# Designing a nanobody against a streptococcal antirestriction protein

The target, an antirestriction protein from Streptococcus: MEIIATIRDLRIGQDRTVVFPVTKAKVRRLFGLAEDEELHCEIVDSNLKLIKSQDDIGLISTFAELVGAVDEDLVIAVHEVTGYTIRDFVGYGFDFDECSLLPEVTTKRDLGEYWVDAIG

The starting nanobody, numbered sequentially along its chain: EVQLQASGGGLVQAGGSLRLSCAASGRTSNLKVMAWFRQAPGKEREFVTAISLKFGDPSYTDSVKGRFTISRDNAKNTVYLEMNSLKPEDTAVYYCATNDPPRGRGIESVGAYDYWGQGTQVTVSS

Backbone model:
Amino acid sequence: MEIIATIRDLRIGQDRTVVFPVTKAKVRRLFGLAEDEELHCEIVDSNLKLIKSQDDIGLISTFAELVGAVDEDLVIAVHEVTGYTIRDFVGYGFDFDECSLLPEVTTKRDLGEYWVDAIG
Amino acid sequence: EVQLQASGGGLVQAGGSLRLSCAASGRTSNLKVMAWFRQAPGKEREFVTAISLKFGDPSYTDSVKGRFTISRDNAKNTVYLEMNSLKPEDTAVYYCATNDPPRGRGIESVGAYDYWGQGTQVTVSS
């Protein structure tokens, strides 16, 4: 899945919407900051409710790499079963290839038989 | 089975530094995360830090951010904890921990980990 979020610079109150992964250096350039300047930002919107306002840019970028080839439905399902945060997914290096959605999945996601293994 | 050997503890003055090591042996090929917990006398074991063995991304409890640095050497199946600017409240037995597969518990939870080292004492005098 693709990760898209809006980053707010808290010092100047400006917003930028970006596709993750991104480097902190690129984020500094988007806000006109020096290359080594400390970022004071938060996430104010995203395409995934799992992403929290205080989540670090580097963490979100690693998570975006982790889920880049994973269906959104599976990411959401595993989150619902485990309660895992993006920190947990990244910390474990969670392997979505060892998971499947339960058979008899929801109608909008019923492309085949799936099930969720609560622990991959 | 996985065995963990923690080492590097000792007695140090406040403001001082220590480096802890945790070496994993046995069936290490499926390990996903290694963590440090600590336990002061009369307190429960608390999360200190963890590192993703796949990504190298660290996580830290708030009280140690900026003072402690976790790192890994996957070739040696070893993680290190560099502890700087030590305070008396850092005094505890430090335990390293790991698990084979995820268990549906967050990485900061004691219950997420199946394998524990014996611990190494860190004592910070004022």

All structures and binding outcomes here are computed predictions, untested by experiment.

## CDR3 and target Tyr92

The binder is changed by R103W and I107N, both in CDR3. What follows for binding is a large predicted impairment. In the parent sequence, binder Arg103 only grazes target Tyr84, while Ile107 rests against target Arg87 and Tyr92 and hydrogen-bonds through its backbone to Asp88. The mutant cannot be placed reliably. Losing a hydrophobic side chain at 107 is a plausible cause, but the two changes cannot be separated.

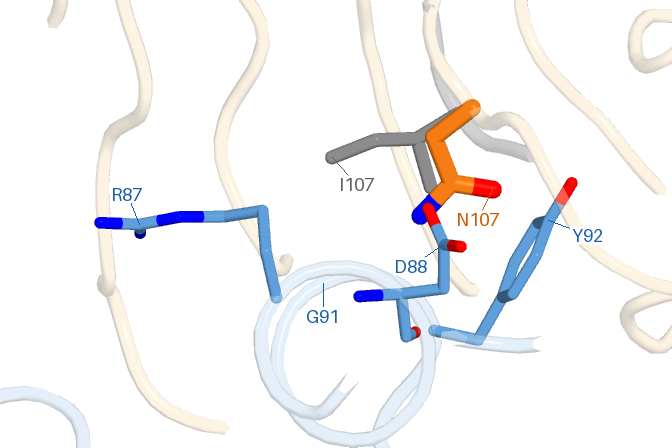
I107N laid onto the parent's pose near target Arg87, Asp88, Gly91 and Tyr92, with the old side chain gray, the new one orange and target residues blue. Dashes in these pictures mark polar contacts in a single prediction; some don't hold up in repeat predictions, and the text doesn't count them.

Introduced alone, I107V is predicted to be neutral for binding. The shorter valine still meets target Tyr92, but the binder sits differently, exchanging this residue's Arg87 and Asp88 contacts for a backbone hydrogen bond to target Tyr84. Ile107 stays.

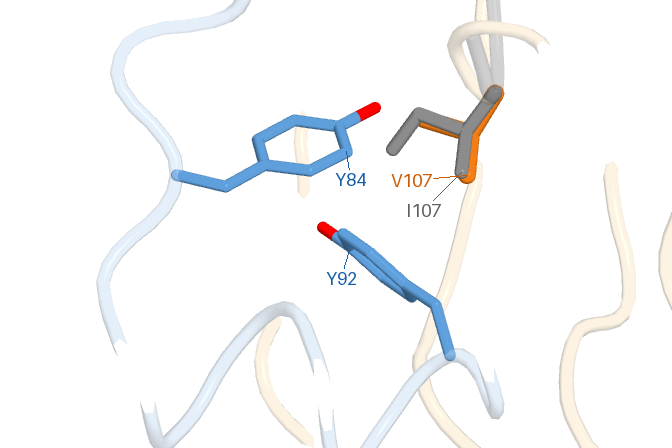
I107V near target Tyr84 and Tyr92, with the old binder laid onto the new pose.

With S52H in CDR2 and I107F, predicted affinity falls. Binder Ser52 normally hydrogen-bonds to the backbone of target Val90 and lies against Gly91. The mutant has no dependable pose, and either new ring could be crowding the interface.

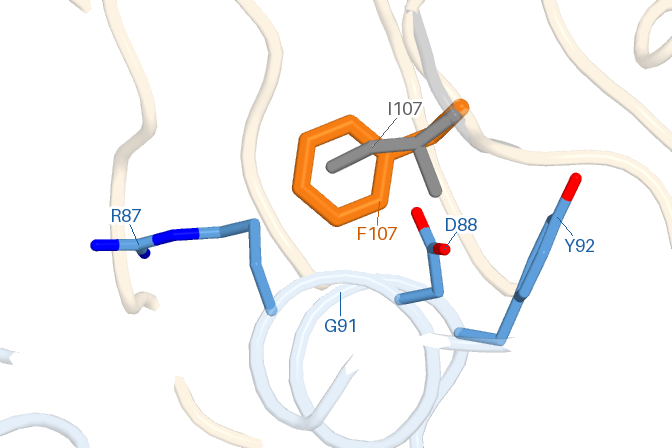
I107F laid onto the parent's pose near target Arg87, Asp88, Gly91 and Tyr92.

The binder is changed by N99H in CDR3, and predicted binding is impaired. Histidine presses against target Tyr92, which asparagine hardly reaches. However, binder Pro102 loses its own contact with that ring, and Pro58 loses its backbone hydrogen bond to target Arg87. The new contact seems to come at the expense of existing ones.

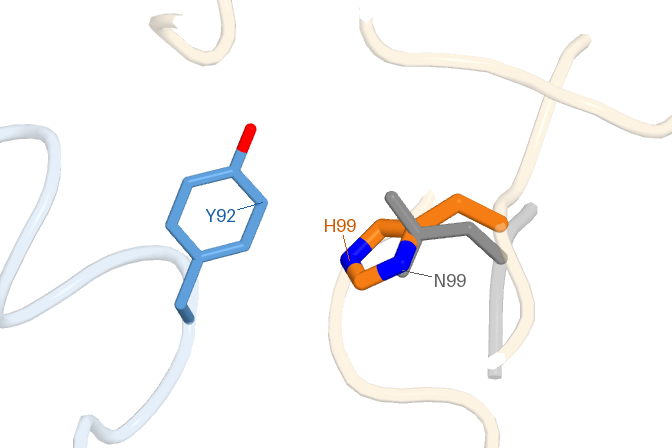
N99H beside target Tyr92.

Introduced together, G104I and I107W are a severe setback for predicted binding. Binder Gly104 makes a backbone hydrogen bond to target Tyr84 in the parent sequence, but the mutant yields no trustworthy complex. Both changes add bulk to CDR3, and either may be responsible.

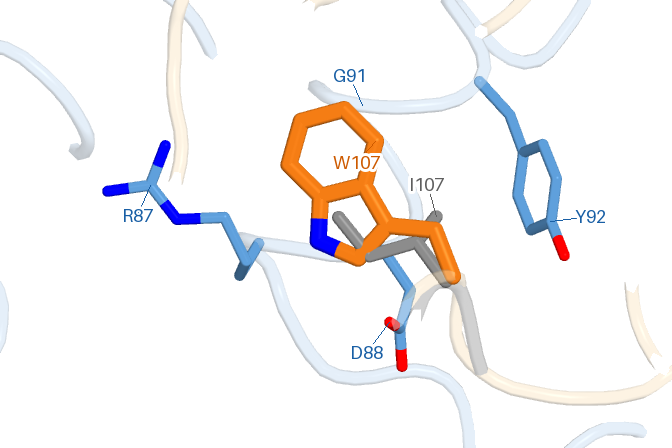
I107W laid onto the parent's pose near target Arg87, Asp88, Gly91 and Tyr92.

## Contacts around target Thr62, Thr82 and Arg87

With D57S in CDR2 and N99V, predicted affinity rises. Ser57 keeps the aspartate's hydrogen bond to target Thr62 but gives up its packing against Thr62 and Val90. Val99, like asparagine, only skims target Tyr92.

Elsewhere, binder Glu108 gains a salt bridge to target Arg87, although the bond from Pro58 disappears and framework Lys65 brings a positive charge near that arginine. The salt bridge may explain the gain, but neither change can be credited alone. This mutant becomes the parent sequence.

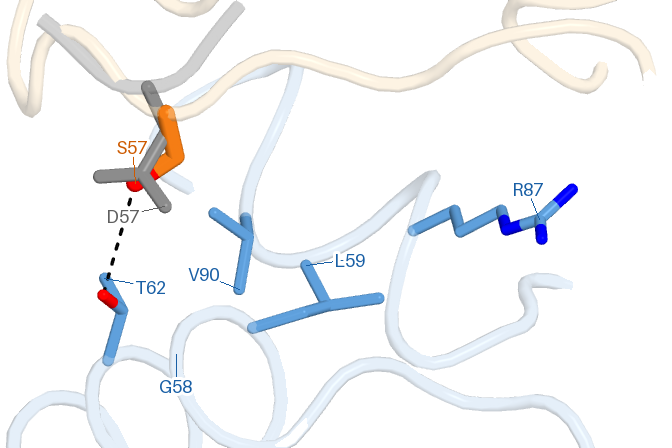
D57S among target Gly58, Leu59, Thr62, Arg87 and Val90.

The binder is changed by S59G in CDR2. What follows is weaker predicted binding. Both serine and glycine only brush target Arg87 here, so direct contacts explain little. Binder Ile107 gains packing against target Asp88, while Lys32 in CDR1 leaves target Tyr92, perhaps because glycine loosens the backbone and lets the binder shift.

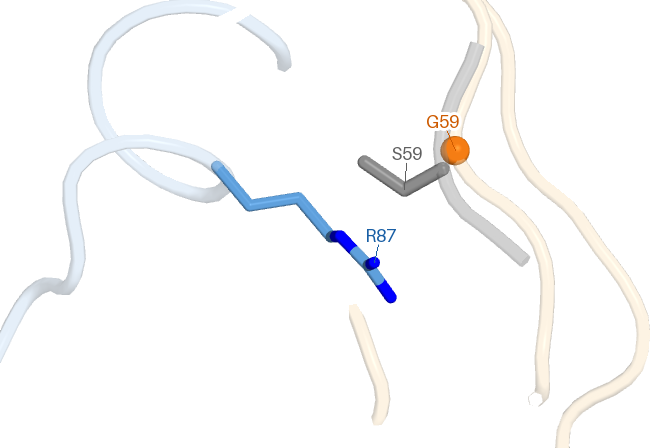
S59G beside target Arg87.

Introduced into this binder, G104A leaves predicted binding about the same. Gly104 now sits only loosely by target Thr82 and Tyr84. The added methyl group reaches Thr82, and binder Arg103 gains a backbone hydrogen bond to Tyr84, without a net benefit. Glycine stays.

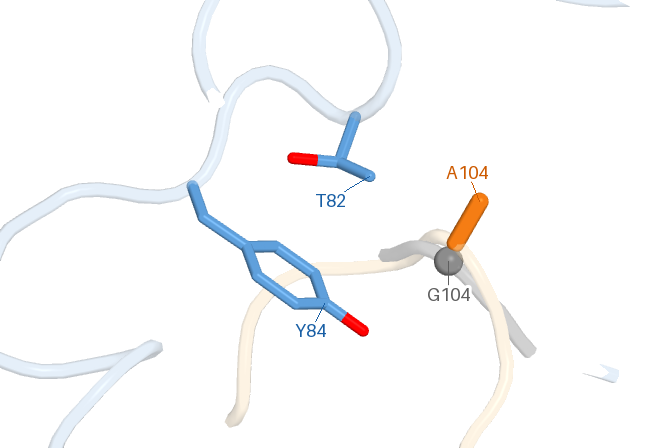
G104A near target Thr82 and Tyr84.

With S57F, the affinity of the binder is predicted to rise. The hydrogen bond to target Thr62 goes, and the ring settles against target Gly58, Leu59 and Val90. Binder Gly104 also recovers its backbone bond to target Tyr84. Covering this nonpolar helical surface appears to be worth more than the serine's bond. Phe57 joins the parent sequence.

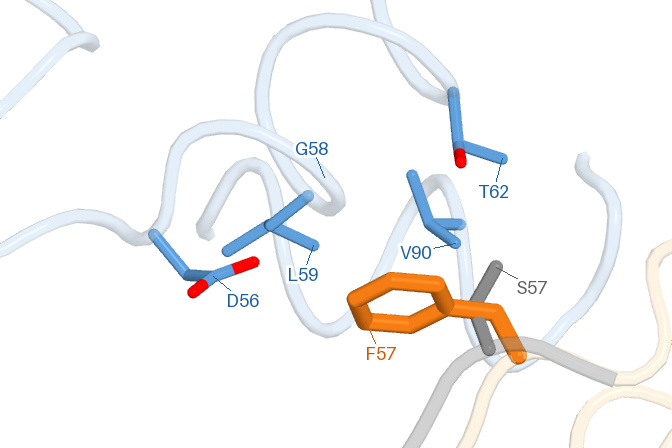
S57F among target Asp56, Gly58, Leu59, Thr62 and Val90.

## The target surface from Arg87 to Gly93

The binder is changed by S52R. What follows is a sharp drop in predicted binding, with no reliable placement on the target. Serine's short hydroxyl-bearing side chain reaches the backbone of target Val90 while lying against Gly91. Such a close approach probably leaves no room for arginine.

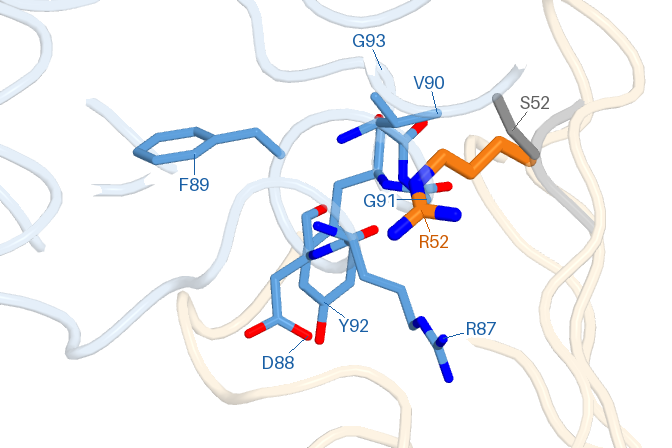
S52R laid onto the parent's pose near target Arg87, Asp88, Phe89, Val90, Gly91, Tyr92 and Gly93.

Introduced into this binder, I107P is a major setback for predicted binding, and the pose becomes uncertain. Ile107 now contacts target Arg87, Gly91 and Tyr92 and keeps its backbone bond to Asp88. Proline lacks an amide hydrogen and constrains the loop, so it may disrupt both the bonding and the packing.

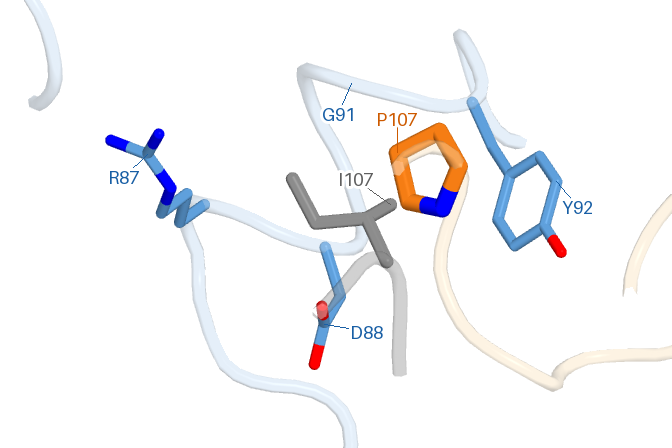
I107P near target Arg87, Asp88, Gly91 and Tyr92.

With S52Q, predicted affinity falls steeply, and again no convincing pose emerges. Glutamine is uncharged and could in principle replace serine's hydrogen bond to target Val90. Histidine, arginine and glutamine all exceed serine in size, which points to limited space at this position.

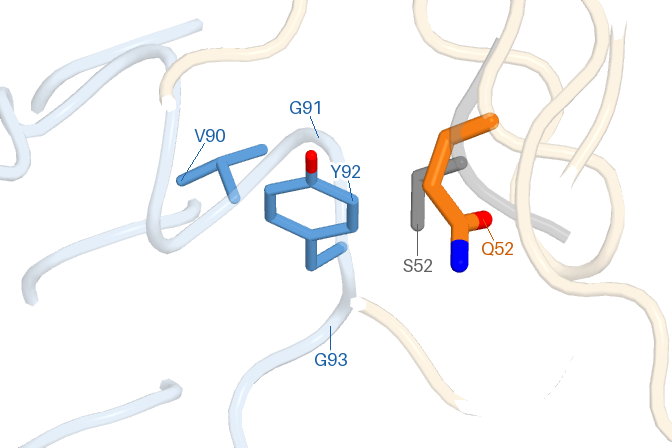
S52Q near target Val90, Gly91, Tyr92 and Gly93.

The binder is changed by F55L in CDR2. What follows is enhanced predicted binding. Leucine keeps the contacts with target Val90 and Gly93 but lets go of Thr62 and Leu66, and binder Phe57 now reaches Thr62. The smaller residue may give its aromatic neighbor room to settle. Leu55 enters the parent sequence.

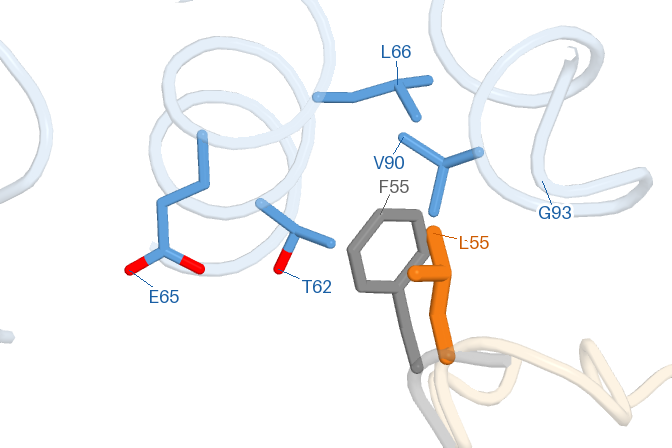
F55L among target Thr62, Glu65, Leu66, Val90 and Gly93.

## The patches near target Tyr84 and Leu59

Introduced into CDR3, P102I is neutral for predicted binding. Isoleucine keeps proline's contact with target Tyr92 and extends to target Ile119. Meanwhile, binder Lys32 leaves Tyr92 and Ser52 loses its bond to target Val90, so gains and losses may cancel. Proline stays.

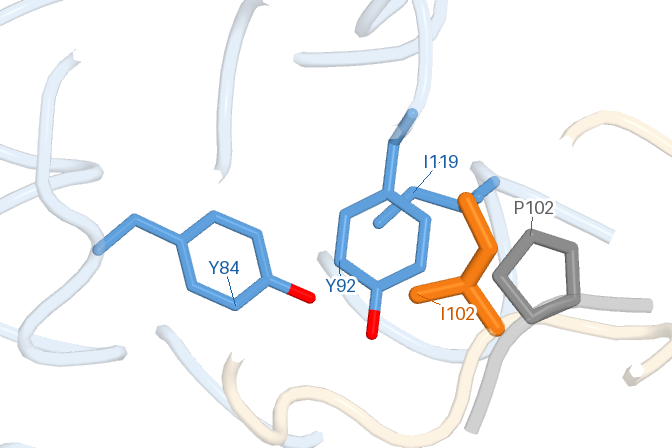
P102I near target Tyr84, Tyr92 and Ile119.

With G106Y in CDR3, predicted affinity plunges, and the binder cannot be positioned with confidence. Gly106 lies close to target Tyr84, Asp88 and Tyr92 while making little contact. A tyrosine may not fit there, or the loop may need a backbone shape that favors glycine.

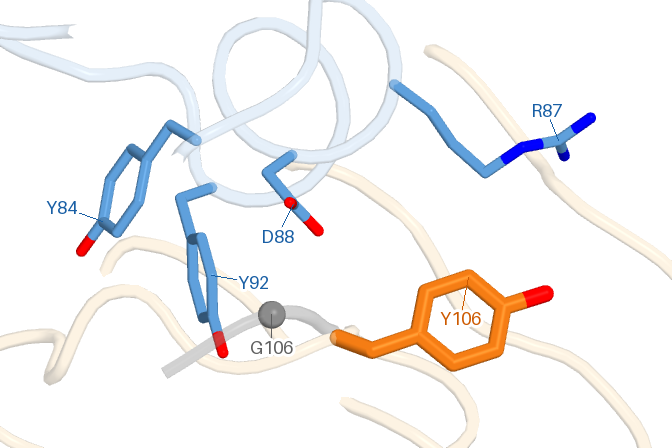
G106Y near target Tyr84, Arg87, Asp88 and Tyr92.

The binder is changed by F57Y, with no net effect on predicted binding. The ring still covers target Gly58, Leu59, Thr62 and Val90, and tyrosine adds hydrogen bonds to target Asp56 and the Leu59 backbone. These may merely repay the cost of taking a hydroxyl group out of water. Phe57 stays.

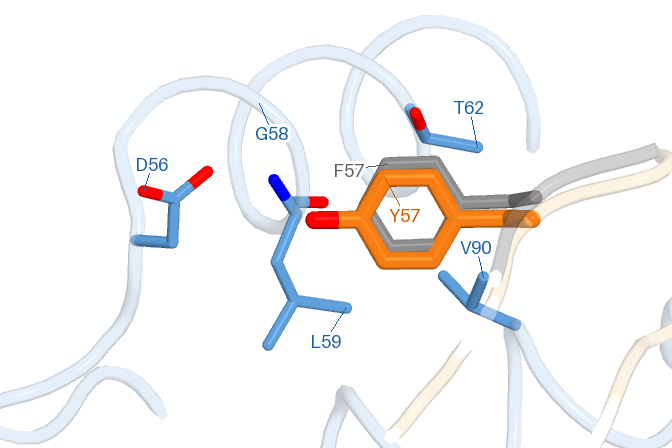
F57Y among target Asp56, Gly58, Leu59, Thr62 and Val90.

Introduced into this binder, G104S makes little difference to predicted binding. Glycine lightly borders target Thr82, Tyr84, Trp115 and Ile119. Serine, like alanine earlier, meets Thr82 as binder Arg103 gains a backbone bond to Tyr84. Small side chains seem tolerated but unrewarded, and glycine stays.

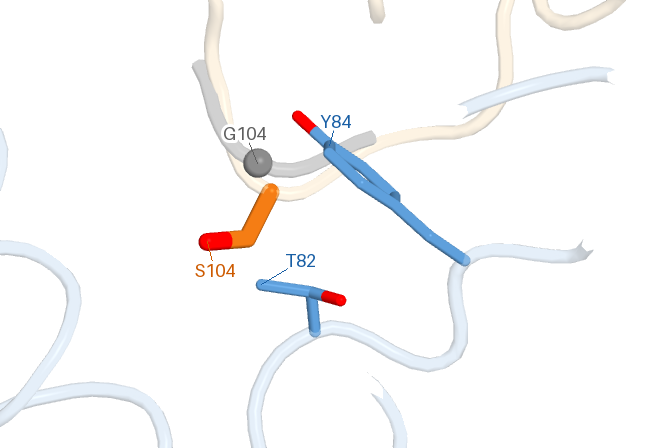
G104S near target Thr82 and Tyr84, with the old binder laid onto the new pose.

## The interface as a whole

The best design carries F55L, D57F (by way of serine) and N99V. It has a confidently modelled interface and is predicted to bind far better than the starting nanobody.

Its sequence: EVQLQASGGGLVQAGGSLRLSCAASGRTSNLKVMAWFRQAPGKEREFVTAISLKLGFPSYTDSVKGRFTISRDNAKNTVYLEMNSLKPEDTAVYYCATVDPPRGRGIESVGAYDYWGQGTQVTVSS

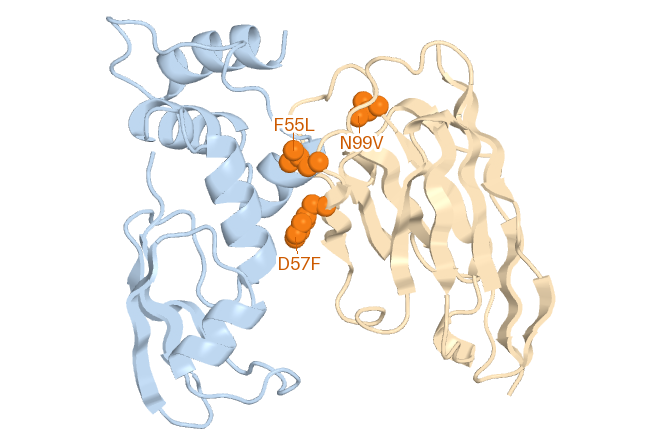
The final complex, with the target pale blue, the binder pale orange and side chains that differ from the start as orange spheres.

The predictions favor a close fit around target residues 87 to 93. Target Tyr92 is surrounded by binder Lys32, Val33, Pro102 and Ile107, with a backbone hydrogen bond from Arg105. Binder position 107 suits a branched hydrophobic residue, either isoleucine or, in a different pose, valine. Target Arg87 pairs with the acidic Glu108 and lies against Ser59.

In CDR2, the predictions favor a small serine at 52 to reach the backbone of target Val90, and an aromatic ring at 57 over target Gly58, Leu59, Thr62 and Val90. Beside Phe57, leucine is preferred to phenylalanine at 55. Small residues suffice at 104, and glycine is preferred to tyrosine at 106.

They disfavor larger residues at 52, proline at 107, glycine at 59 and histidine at 99. Asparagine and aromatic residues at 107 are also suspect, though they appear only alongside other changes. Extra contacts bring no predicted gain when they displace those already holding target Tyr92 and Val90.